Designing an antibody Fv against exodeoxyribonuclease 7 small subunit

The target is exodeoxyribonuclease 7 small subunit from a Candidatus Acetothermia bacterium.

Target sequence: MKIDEGLKQLEEITKRLEDENIPLEEAIELFEKGITIAAAIKESLDQAKLKVKQVLEKADGTFELSDFDLSQ

Starting Fv, numbered sequentially along each chain: VH: EVKLVESGGGLVKPGGSLKLSCAASGFDIKPFDMSWVRQTADKRLEWVASIYFSEEKDYSGSVKGRFTISRDIARNILYLQMSSLRSEDTAMYYCARERTLYGPFYYWGQGTLVTVSA VL: DVVVTQTPLSLPVSLGDQASISCRSSQSLLDSKGINLLEWYLQKPGQSPKLLIYKASNRASGVPDRFSGSGSGTDFTLKISRVEAEDLGVYYCFQFHQLPFTFGGGTKLEIK

This is the structural model for those sequences.
């Protein structure tokens, strides 16, 4: 998943959920979608962190890496 | 209540064009993936096309290059533009919406019939 | 393309019988998390298809517990423990593990 598209989608879902007249059924399904997108973003960030570690190892050849944490 | 109502089906000659509409109510289409699924007279089901919340699109091989899926978010309508129609495109066309935790075809419309005949 | 093959094509039963429908996939339907991307749909006469089972074994909302899905990878089964009149129609398995998404050929459940 493209992280910036997922974040944009989460922003739009949140905006829709703020509508005080939203039907309960739509709100539940939007929340389900939002949770799924958030999980996919987290997975994409974990993959990006792994790729950064792999690139640094390739560039150095012998470099040992600590896990890179993008959430800090 | 989620509701999907297809329209625009009819009789068309081979090589012709037709545009199907799926009017959605009870929800905003923008955050959801939507699809067209068709059913031929022998009751076989075939996925036709999907449009994702990202506006990315996928097509079955049988329709790629001839059909275009699109949507009008402001009007809350999903479309299927069909061109270069063939007799094998004769089917009931269903609009479907995903529910993320359940799968791609959780809600279905009633269908609109497309008949391609000389 | 992933081919999903249903057997039987027609399944005549008496009310109260157990029914069993097989779906076999030409490729594994397990995703990277071990989830089977296989579903079962029922289309009753005159109606649109309706989701019965998702992720091979989970009943959709409102589906009676006499319906059960089982199997993994390439071999899947839908069972109906006691067939009722409202269960008549055509059953489809469906894979969305990879494009193009494909349905089985259908199994018509009918009363003898």
């Amino acid at each position: 998943m493209k992280i910036d598209e997922g974040l944009k989608q989460l922003e739009e879902i949140t905006k829709r959920l703020e509508d005080e007249n939203i039907p309960l059924e739509e709100a539940i399904e939007l929340f389900e979608k939002g949770i799924t997108i958030a999980a996919a973003i987290k997975e994409s960030l974990d993959q990006a962190k792994l790729k950064v570690k792999q690139v640094l190892e390739k560039a150095d050849g012998t470099f040992e890496l600590s896990d890179f944490d993008l959430s800090q | 209540e989620v509701k999907l109502v297809e329209s625009g089906g009819g009789l068309v000659k081979p090589g012709g064009s037709l545009k199907l509409s799926c009017a959605a109510s009870g929800f905003d289409i923008k955050p959801f993936d939507m699809s067209w699924v068709r059913q031929t007279a022998d009751k076989r089901l075939e996925w036709v096309a999907s449009i994702y919340f990202s506006e990315e699109k996928d097509y079955s091989g049988s329709v790629k290059g001839r059909f275009t899926i699109s949507r009008d978010i402001a009007r809350n309508i999903l479309y299927l533009q069909m061109s270069s129609l063939r007799s094998e495109d004769t089917a009931m066309y269903y609009c479907a919406r995903e529910r993320t935790l359940y799968g791609p075809f959780y809600y279905w419309g009633q269908g609109t019939l497309v008949t391609v005949s000389a | 393309d992933v081919v999903v093959t249903q057997t039987p094509l027609s399944l005549p039963v008496s009310l109260g019988d157990q029914a069993s429908i097989s779906c076999r996939s030409s490729q594994s339907l397990l995703d990277s998390k071990g989830i089977n991307l296989l579903e079962w749909y029922l289309q009753k006469p005159g109606q649109s298809p309706k989701l019965l089972i998702y992720k091979a074994s989970n009943r959709a909302s409102g589906v009676p517990d006499r319906f059960s899905g089982s199997g993994s990878g390439t071999d899947f089964t839908l069972k109906i423990s006691r067939v009722e009149a409202e269960d008549l129609g055509v059953y489809y398995c469906f894979q969305f593990h990879q494009l193009p998404f494909t349905f089985g050929g259908g199994t018509k459940l009918e009363i003898k």

All structures here are predicted, and every binding outcome is computed from them rather than measured.

1. Heavy-chain R97 forms a salt bridge with target E29. What does R97G do? Prediction: The edit is predicted to impair binding severely, and the starting design stays. The complex can no longer be placed reliably. Glycine removes both the charge and the reach of arginine, so the pairing with E29 is probably an important anchor.

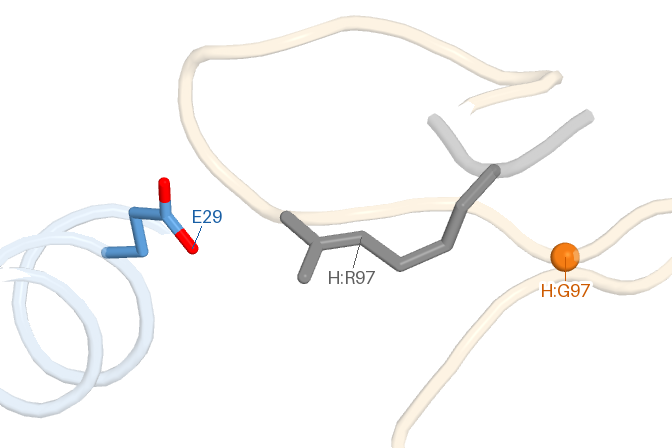
Heavy-chain R97G beside target E29, with the old side chain gray, the new one orange and target residues blue. Here and below, any dashes link polar atoms that lie close in one sampled model; some don't hold up in repeat predictions, and the text doesn't count them.

2. Heavy-chain P31 rests against target I13 and L30, while heavy-chain Y107 lies against target E29 and hydrogen-bonds to it. How does P31A+Y107H fare? Prediction: It scores far below the starting design and is dropped. No dependable binding arrangement emerges. Alanine offers less hydrophobic surface and histidine may fall short of E29, but either edit could be responsible.

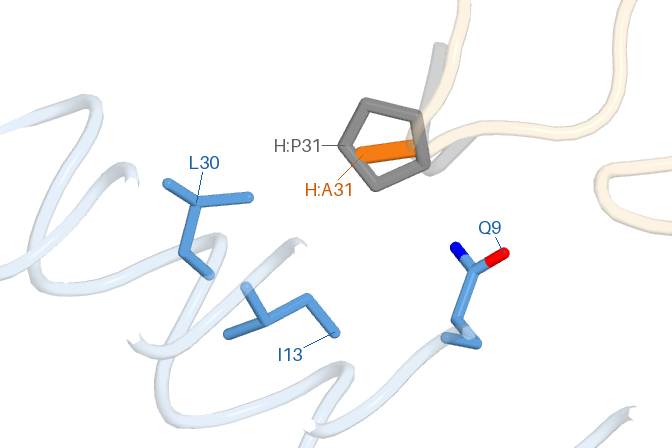
Heavy-chain P31A with target Q9, I13 and L30.

3. What if heavy-chain Y107K alone replaces the tyrosine that contacts target E29? Prediction: The edit is predicted to improve binding, and this candidate becomes the best design so far. K107 forms a salt bridge with target E25, and heavy-chain V2 now touches E25 too. A long, positive side chain seems to suit this acidic stretch better than the aromatic ring.

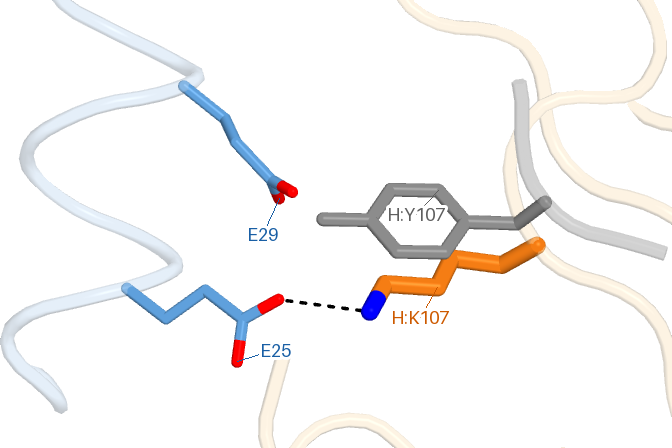
Heavy-chain Y107K with target E25 and E29.

4. In the heavy chain, K30 forms a salt bridge with target E12, F32 sits against target E29 and L30, and R97 pairs with E29. What follows from K30R+F32E+R97F? Prediction: The predicted effect is strongly negative, so none is kept. The binder's placement becomes uncertain. R97F removes the charge that already appeared important, and F32E would bring an acid close to E29; both are plausible causes.

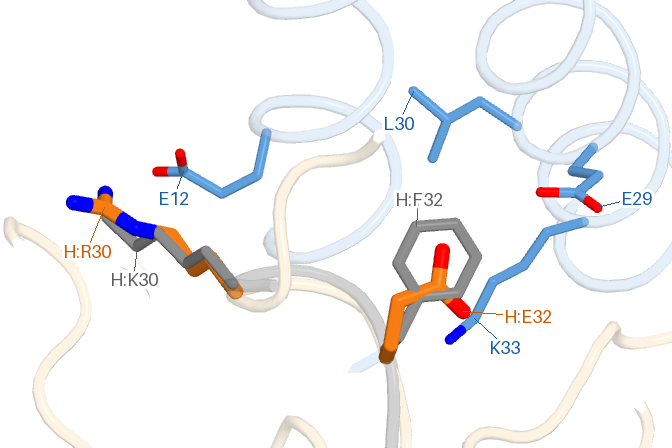
Heavy-chain F32E and K30R, overlaid on the earlier design's pose, with target E12, E29, L30 and K33.

5. Heavy-chain K30 pairs with target E12, and heavy-chain T100 lies against target K33 and T36. Does K30Y+T100D help or hurt? Prediction: The pair is predicted to be highly deleterious and is discarded. The model finds no trustworthy docking. Aspartate may fit poorly where threonine nestles against the helix, and tyrosine gives up a charge pair, but the effects cannot be separated.

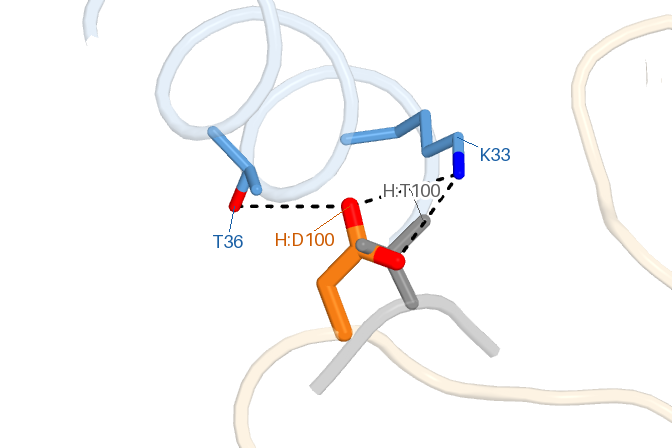
Heavy-chain T100D with target K33 and T36.

6. Heavy-chain F53 touches target Q9, while heavy-chain R99 lies along target E29 and forms a salt bridge with E32. What is the effect of F53G+R99M? Prediction: This candidate scores far below the best design so far and is set aside. Its binding mode is unresolved. Losing an aromatic ring and a positive charge among glutamates could each be costly.

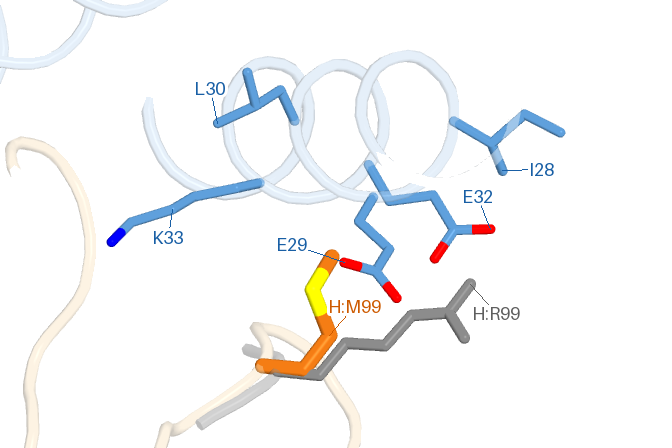
Heavy-chain R99M with target I28, E29, L30, E32 and K33.

7. In the heavy chain, G26 grazes target P23 and E26, F53 contacts target Q9, and Y106 brushes target E29. How does G26D+F53L+Y106S compare? Prediction: Binding is predicted to weaken greatly, and the edits are dropped. No reliable complex is obtained. Aspartate may be repelled by E26, and the other edits remove aromatic surface, though none is tested alone.

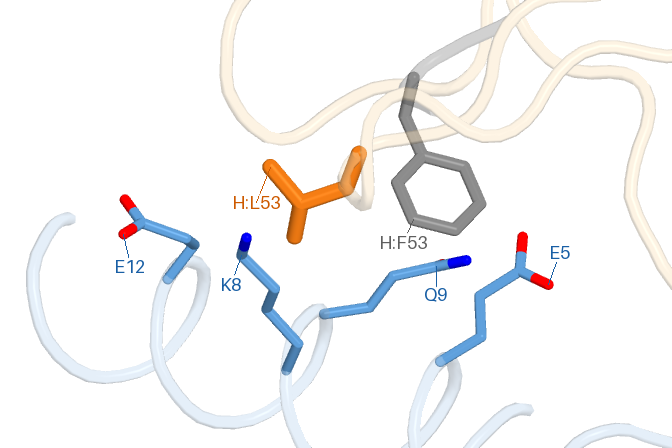
Heavy-chain F53L with target E5, K8, Q9 and E12.

8. Heavy-chain Y102 only skims target E32, and light-chain S32 has no lasting target contact. What comes of heavy-chain Y102E + light-chain S32P? Prediction: The predicted effect is negative, so the best design so far stands. Neither new residue holds a target contact, and heavy-chain V2 leaves target E25. Repulsion from E32 or a stiffened light-chain loop might contribute, but the contacts do not settle the cause.

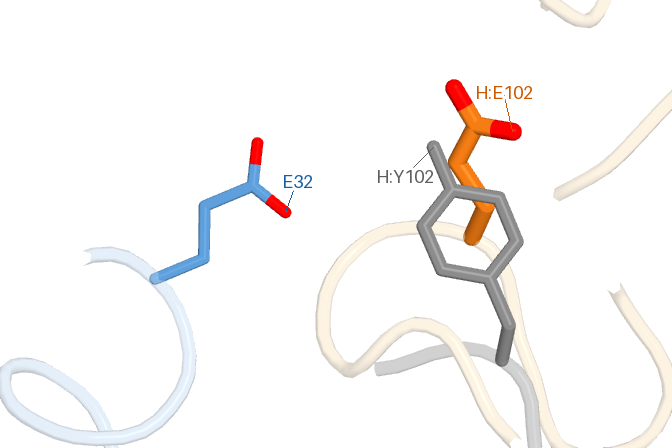
Heavy-chain Y102E with target E32.

9. Heavy-chain G26 is at the edge of target P23 and E26, heavy-chain F32 meets target E29 and L30, and heavy-chain F53 meets target Q9. What about G26R+F32R+F53K? Prediction: The combination is predicted to impair binding sharply and is not kept. Where the Fv sits becomes unclear. Positive charge is evidently not enough on this acidic target, perhaps because it replaces rings suited to covering nonpolar surface.

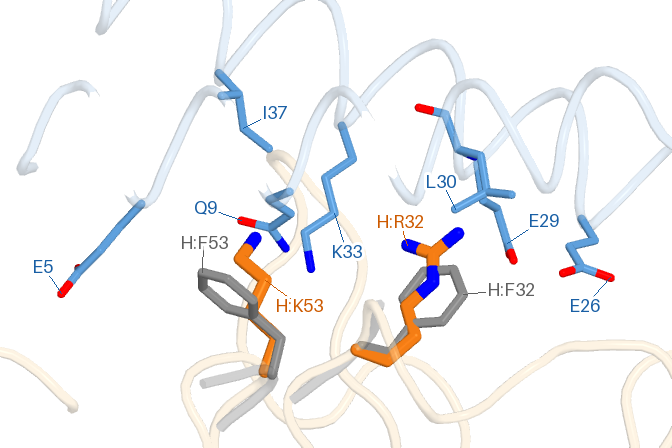
Heavy-chain F32R and F53K, overlaid on the earlier design's pose, with target residues including Q9, E29, L30 and K33.

10. Heavy-chain D28 touches target R16 and makes a backbone hydrogen bond to E26. Heavy-chain P31 now touches target L30 and makes a backbone hydrogen bond to Q9. What does D28Q+P31F do? Prediction: It is predicted to strengthen binding greatly and becomes the best design so far. Q28 keeps the same contacts, while F31 spreads across target E12, I13, R16 and L30. Heavy-chain F32 gains target E26 and heavy-chain F53 gains target I13 and K33, although heavy-chain K30 loses its salt bridge. Better burial of I13 and L30 is a likely reason, but removing an acid near E26 may also help.

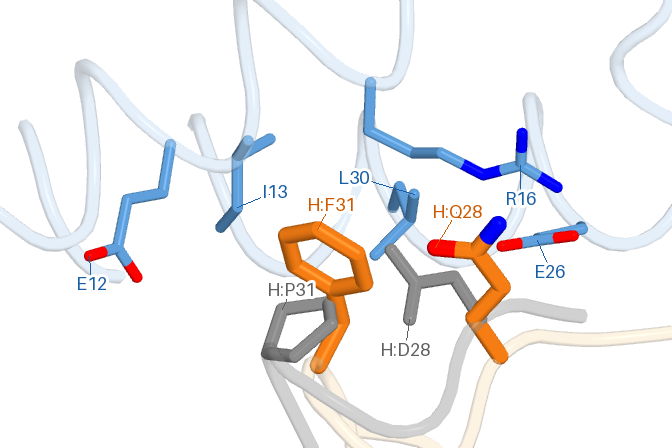
Heavy-chain P31F and D28Q with target E12, I13, R16, E26 and L30.

11. Heavy-chain F27 leans on target E26, and light-chain K33 now only grazes target E43. How does heavy-chain F27W + light-chain K33R fare? Prediction: The pair is predicted to be neutral and is not adopted. W27 still lies against E26, and R33 remains marginal at E43. Both edits preserve the side chain's character and apparently add nothing useful.

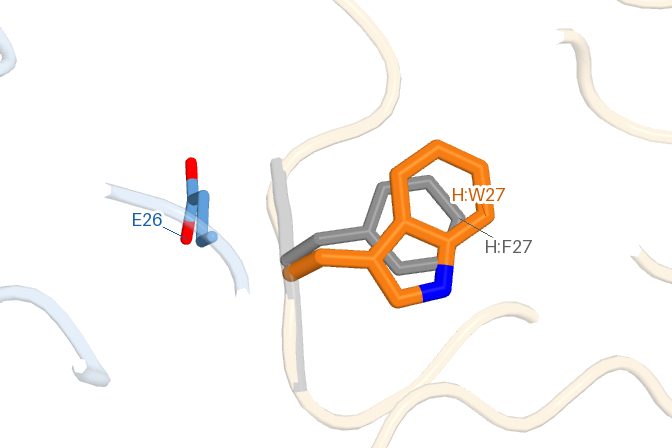
Heavy-chain F27W with target E26.

12. In the heavy chain, K30 now just brushes target E12, K57 has no persistent target contact, and L101 rests on target E32. What is the result of K30Y+K57I+L101H? Prediction: The edits are predicted to be beneficial, and all pass into the best design so far. Y30 lies against E12 and hydrogen-bonds to it, H101 hydrogen-bonds to target T36, and I57 stays out of contact. Heavy-chain F32 gains target K33, and heavy-chain T100 gains E32. The new hydrogen bonds may explain the gain. K30Y also appeared in candidate 5, but there it came with T100D and had a salt bridge to lose.

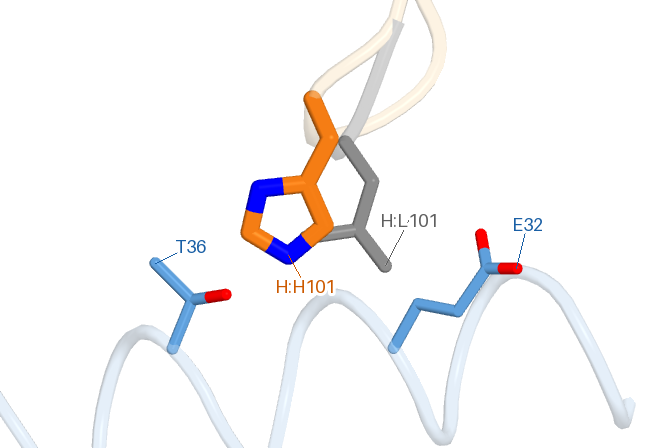
Heavy-chain L101H with target E32 and T36.

13. Heavy-chain Y106 makes only glancing contact with target E29. Does Y106H matter? Prediction: The predicted effect is negligible, and tyrosine stays. H106 has no stable target contact, and heavy-chain T100 loses its contact with target E32. Both lost contacts seem to contribute little.

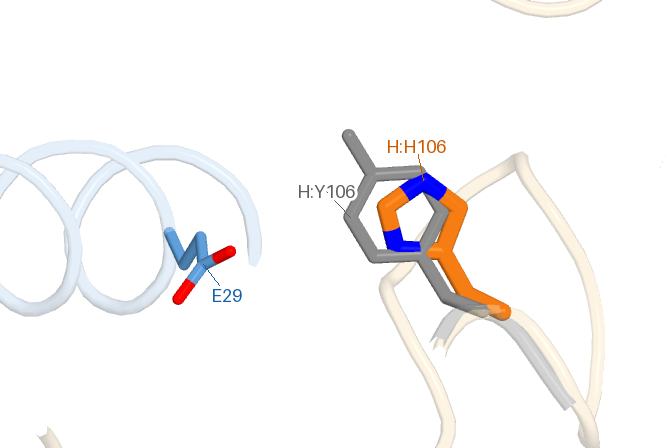
Heavy-chain Y106H with target E29.

14. Heavy-chain G26 sits at the fringe of target P23 and E26. What happens with G26L? Prediction: The candidate scores level with the best design so far, which is retained. Leucine settles against P23, but this contact with a target loop is probably too peripheral to add much.

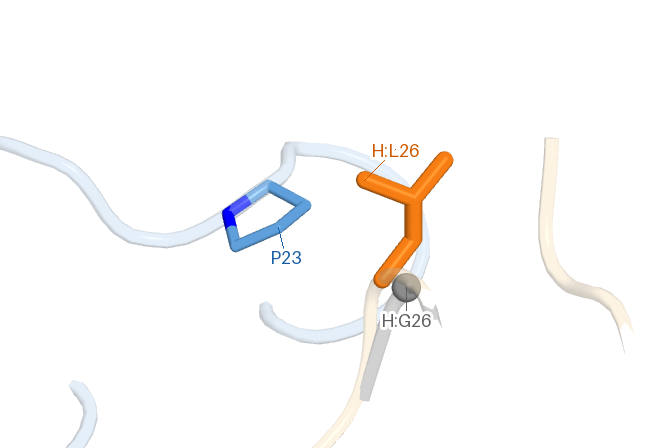
Heavy-chain G26L with target P23.

15. What if G26S replaces that same heavy-chain glycine near target P23 and E26? Prediction: Predicted binding is essentially unchanged, so glycine remains. Serine skims the same residues. Together with G26L, this suggests that the position tolerates uncharged side chains of different sizes without rewarding them.

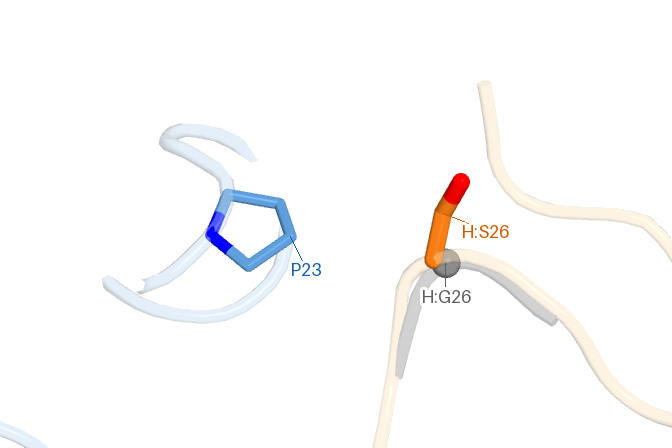
Heavy-chain G26S with target P23.

16. Heavy-chain F31 covers target E12, I13, R16 and L30, and light-chain K33 again forms a salt bridge with target E43. How does heavy-chain F31W + light-chain K33R compare? Prediction: It scores far below the best design so far and is dropped. W31 keeps those contacts and adds a backbone hydrogen bond to target K33, but light-chain R33 loses E43. Heavy-chain Y30 no longer lies against E12, and heavy-chain F32 leaves L30. The larger ring may crowd its neighbours. K33R was part of a neutral pair in candidate 11, but here it costs a salt bridge and may share the blame.

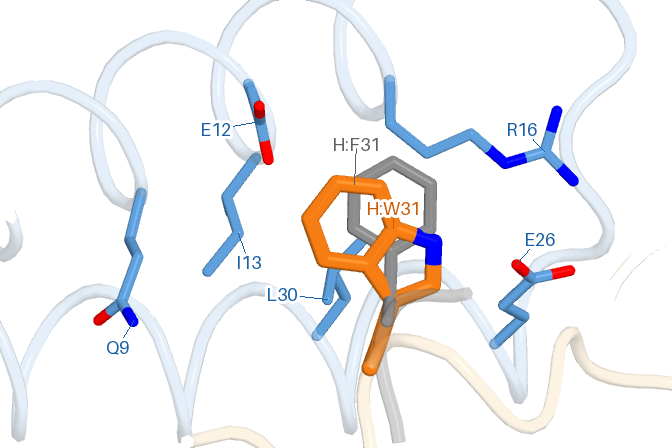
Heavy-chain F31W with target residues including E12, I13, R16 and L30.

17. Heavy-chain Q28 touches target R16 and makes a backbone hydrogen bond to E26, while heavy-chain E98 forms a salt bridge with target K33. What does Q28R+E98Y do? Prediction: The predicted effect is strongly negative, and neither edit is kept. R28 retains its contacts, but Y98 makes no steady one. Heavy-chain D33 takes over the pairing with target K33, which heavy-chain F32 no longer touches. That substitute bridge may be inadequate, or R28 may be repelled by R16.

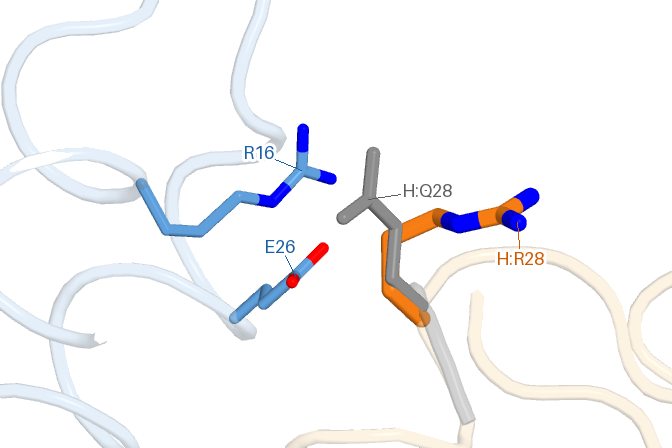
Heavy-chain Q28R with target R16 and E26.

The overall best is candidate 12, carrying heavy-chain D28Q+K30Y+P31F+K57I+L101H+Y107K. It is predicted to bind far better than the starting design, with a confidently modelled interface.

Final Fv: VH: EVKLVESGGGLVKPGGSLKLSCAASGFQIYFFDMSWVRQTADKRLEWVASIYFSEEIDYSGSVKGRFTISRDIARNILYLQMSSLRSEDTAMYYCARERTHYGPFYKWGQGTLVTVSA VL: DVVVTQTPLSLPVSLGDQASISCRSSQSLLDSKGINLLEWYLQKPGQSPKLLIYKASNRASGVPDRFSGSGSGTDFTLKISRVEAEDLGVYYCFQFHQLPFTFGGGTKLEIK

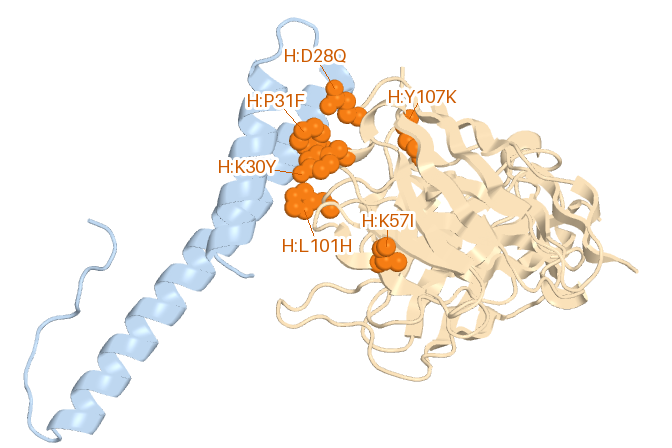
The whole final complex, with the target pale blue, the binder pale orange and side chains that differ from the start as orange spheres.

The predictions favor a binder that meets this target's helices mainly through its heavy chain, with aromatic rings over the nonpolar patch and matched charges beside it. Heavy-chain F31, F32 and F53 cover target I13, L30 and their neighbours. The target's acidic stretch calls for long, positive side chains: heavy-chain K107 for E25, R97 for E29 and R99 for E32. Target K33 pairs with heavy-chain E98, and target E43 with light-chain K33. Uncharged polar residues suit the margins, with heavy-chain Y30 at target E12, Q28 at R16, and T100 and H101 at T36. Among the favored residues, only R97 and K107 are supported by single edits; the rest are inferred from contacts and combined edits.

The predictions argue most directly against stripping away heavy-chain R97. Combined edits also caution against new acids near the target's glutamates, charged or smaller replacements for heavy-chain F32 and F53, tryptophan at heavy-chain 31, and giving up the salt bridges of heavy-chain E98 and R99. The single edits at heavy-chain 26 and 106 offer no predicted gain.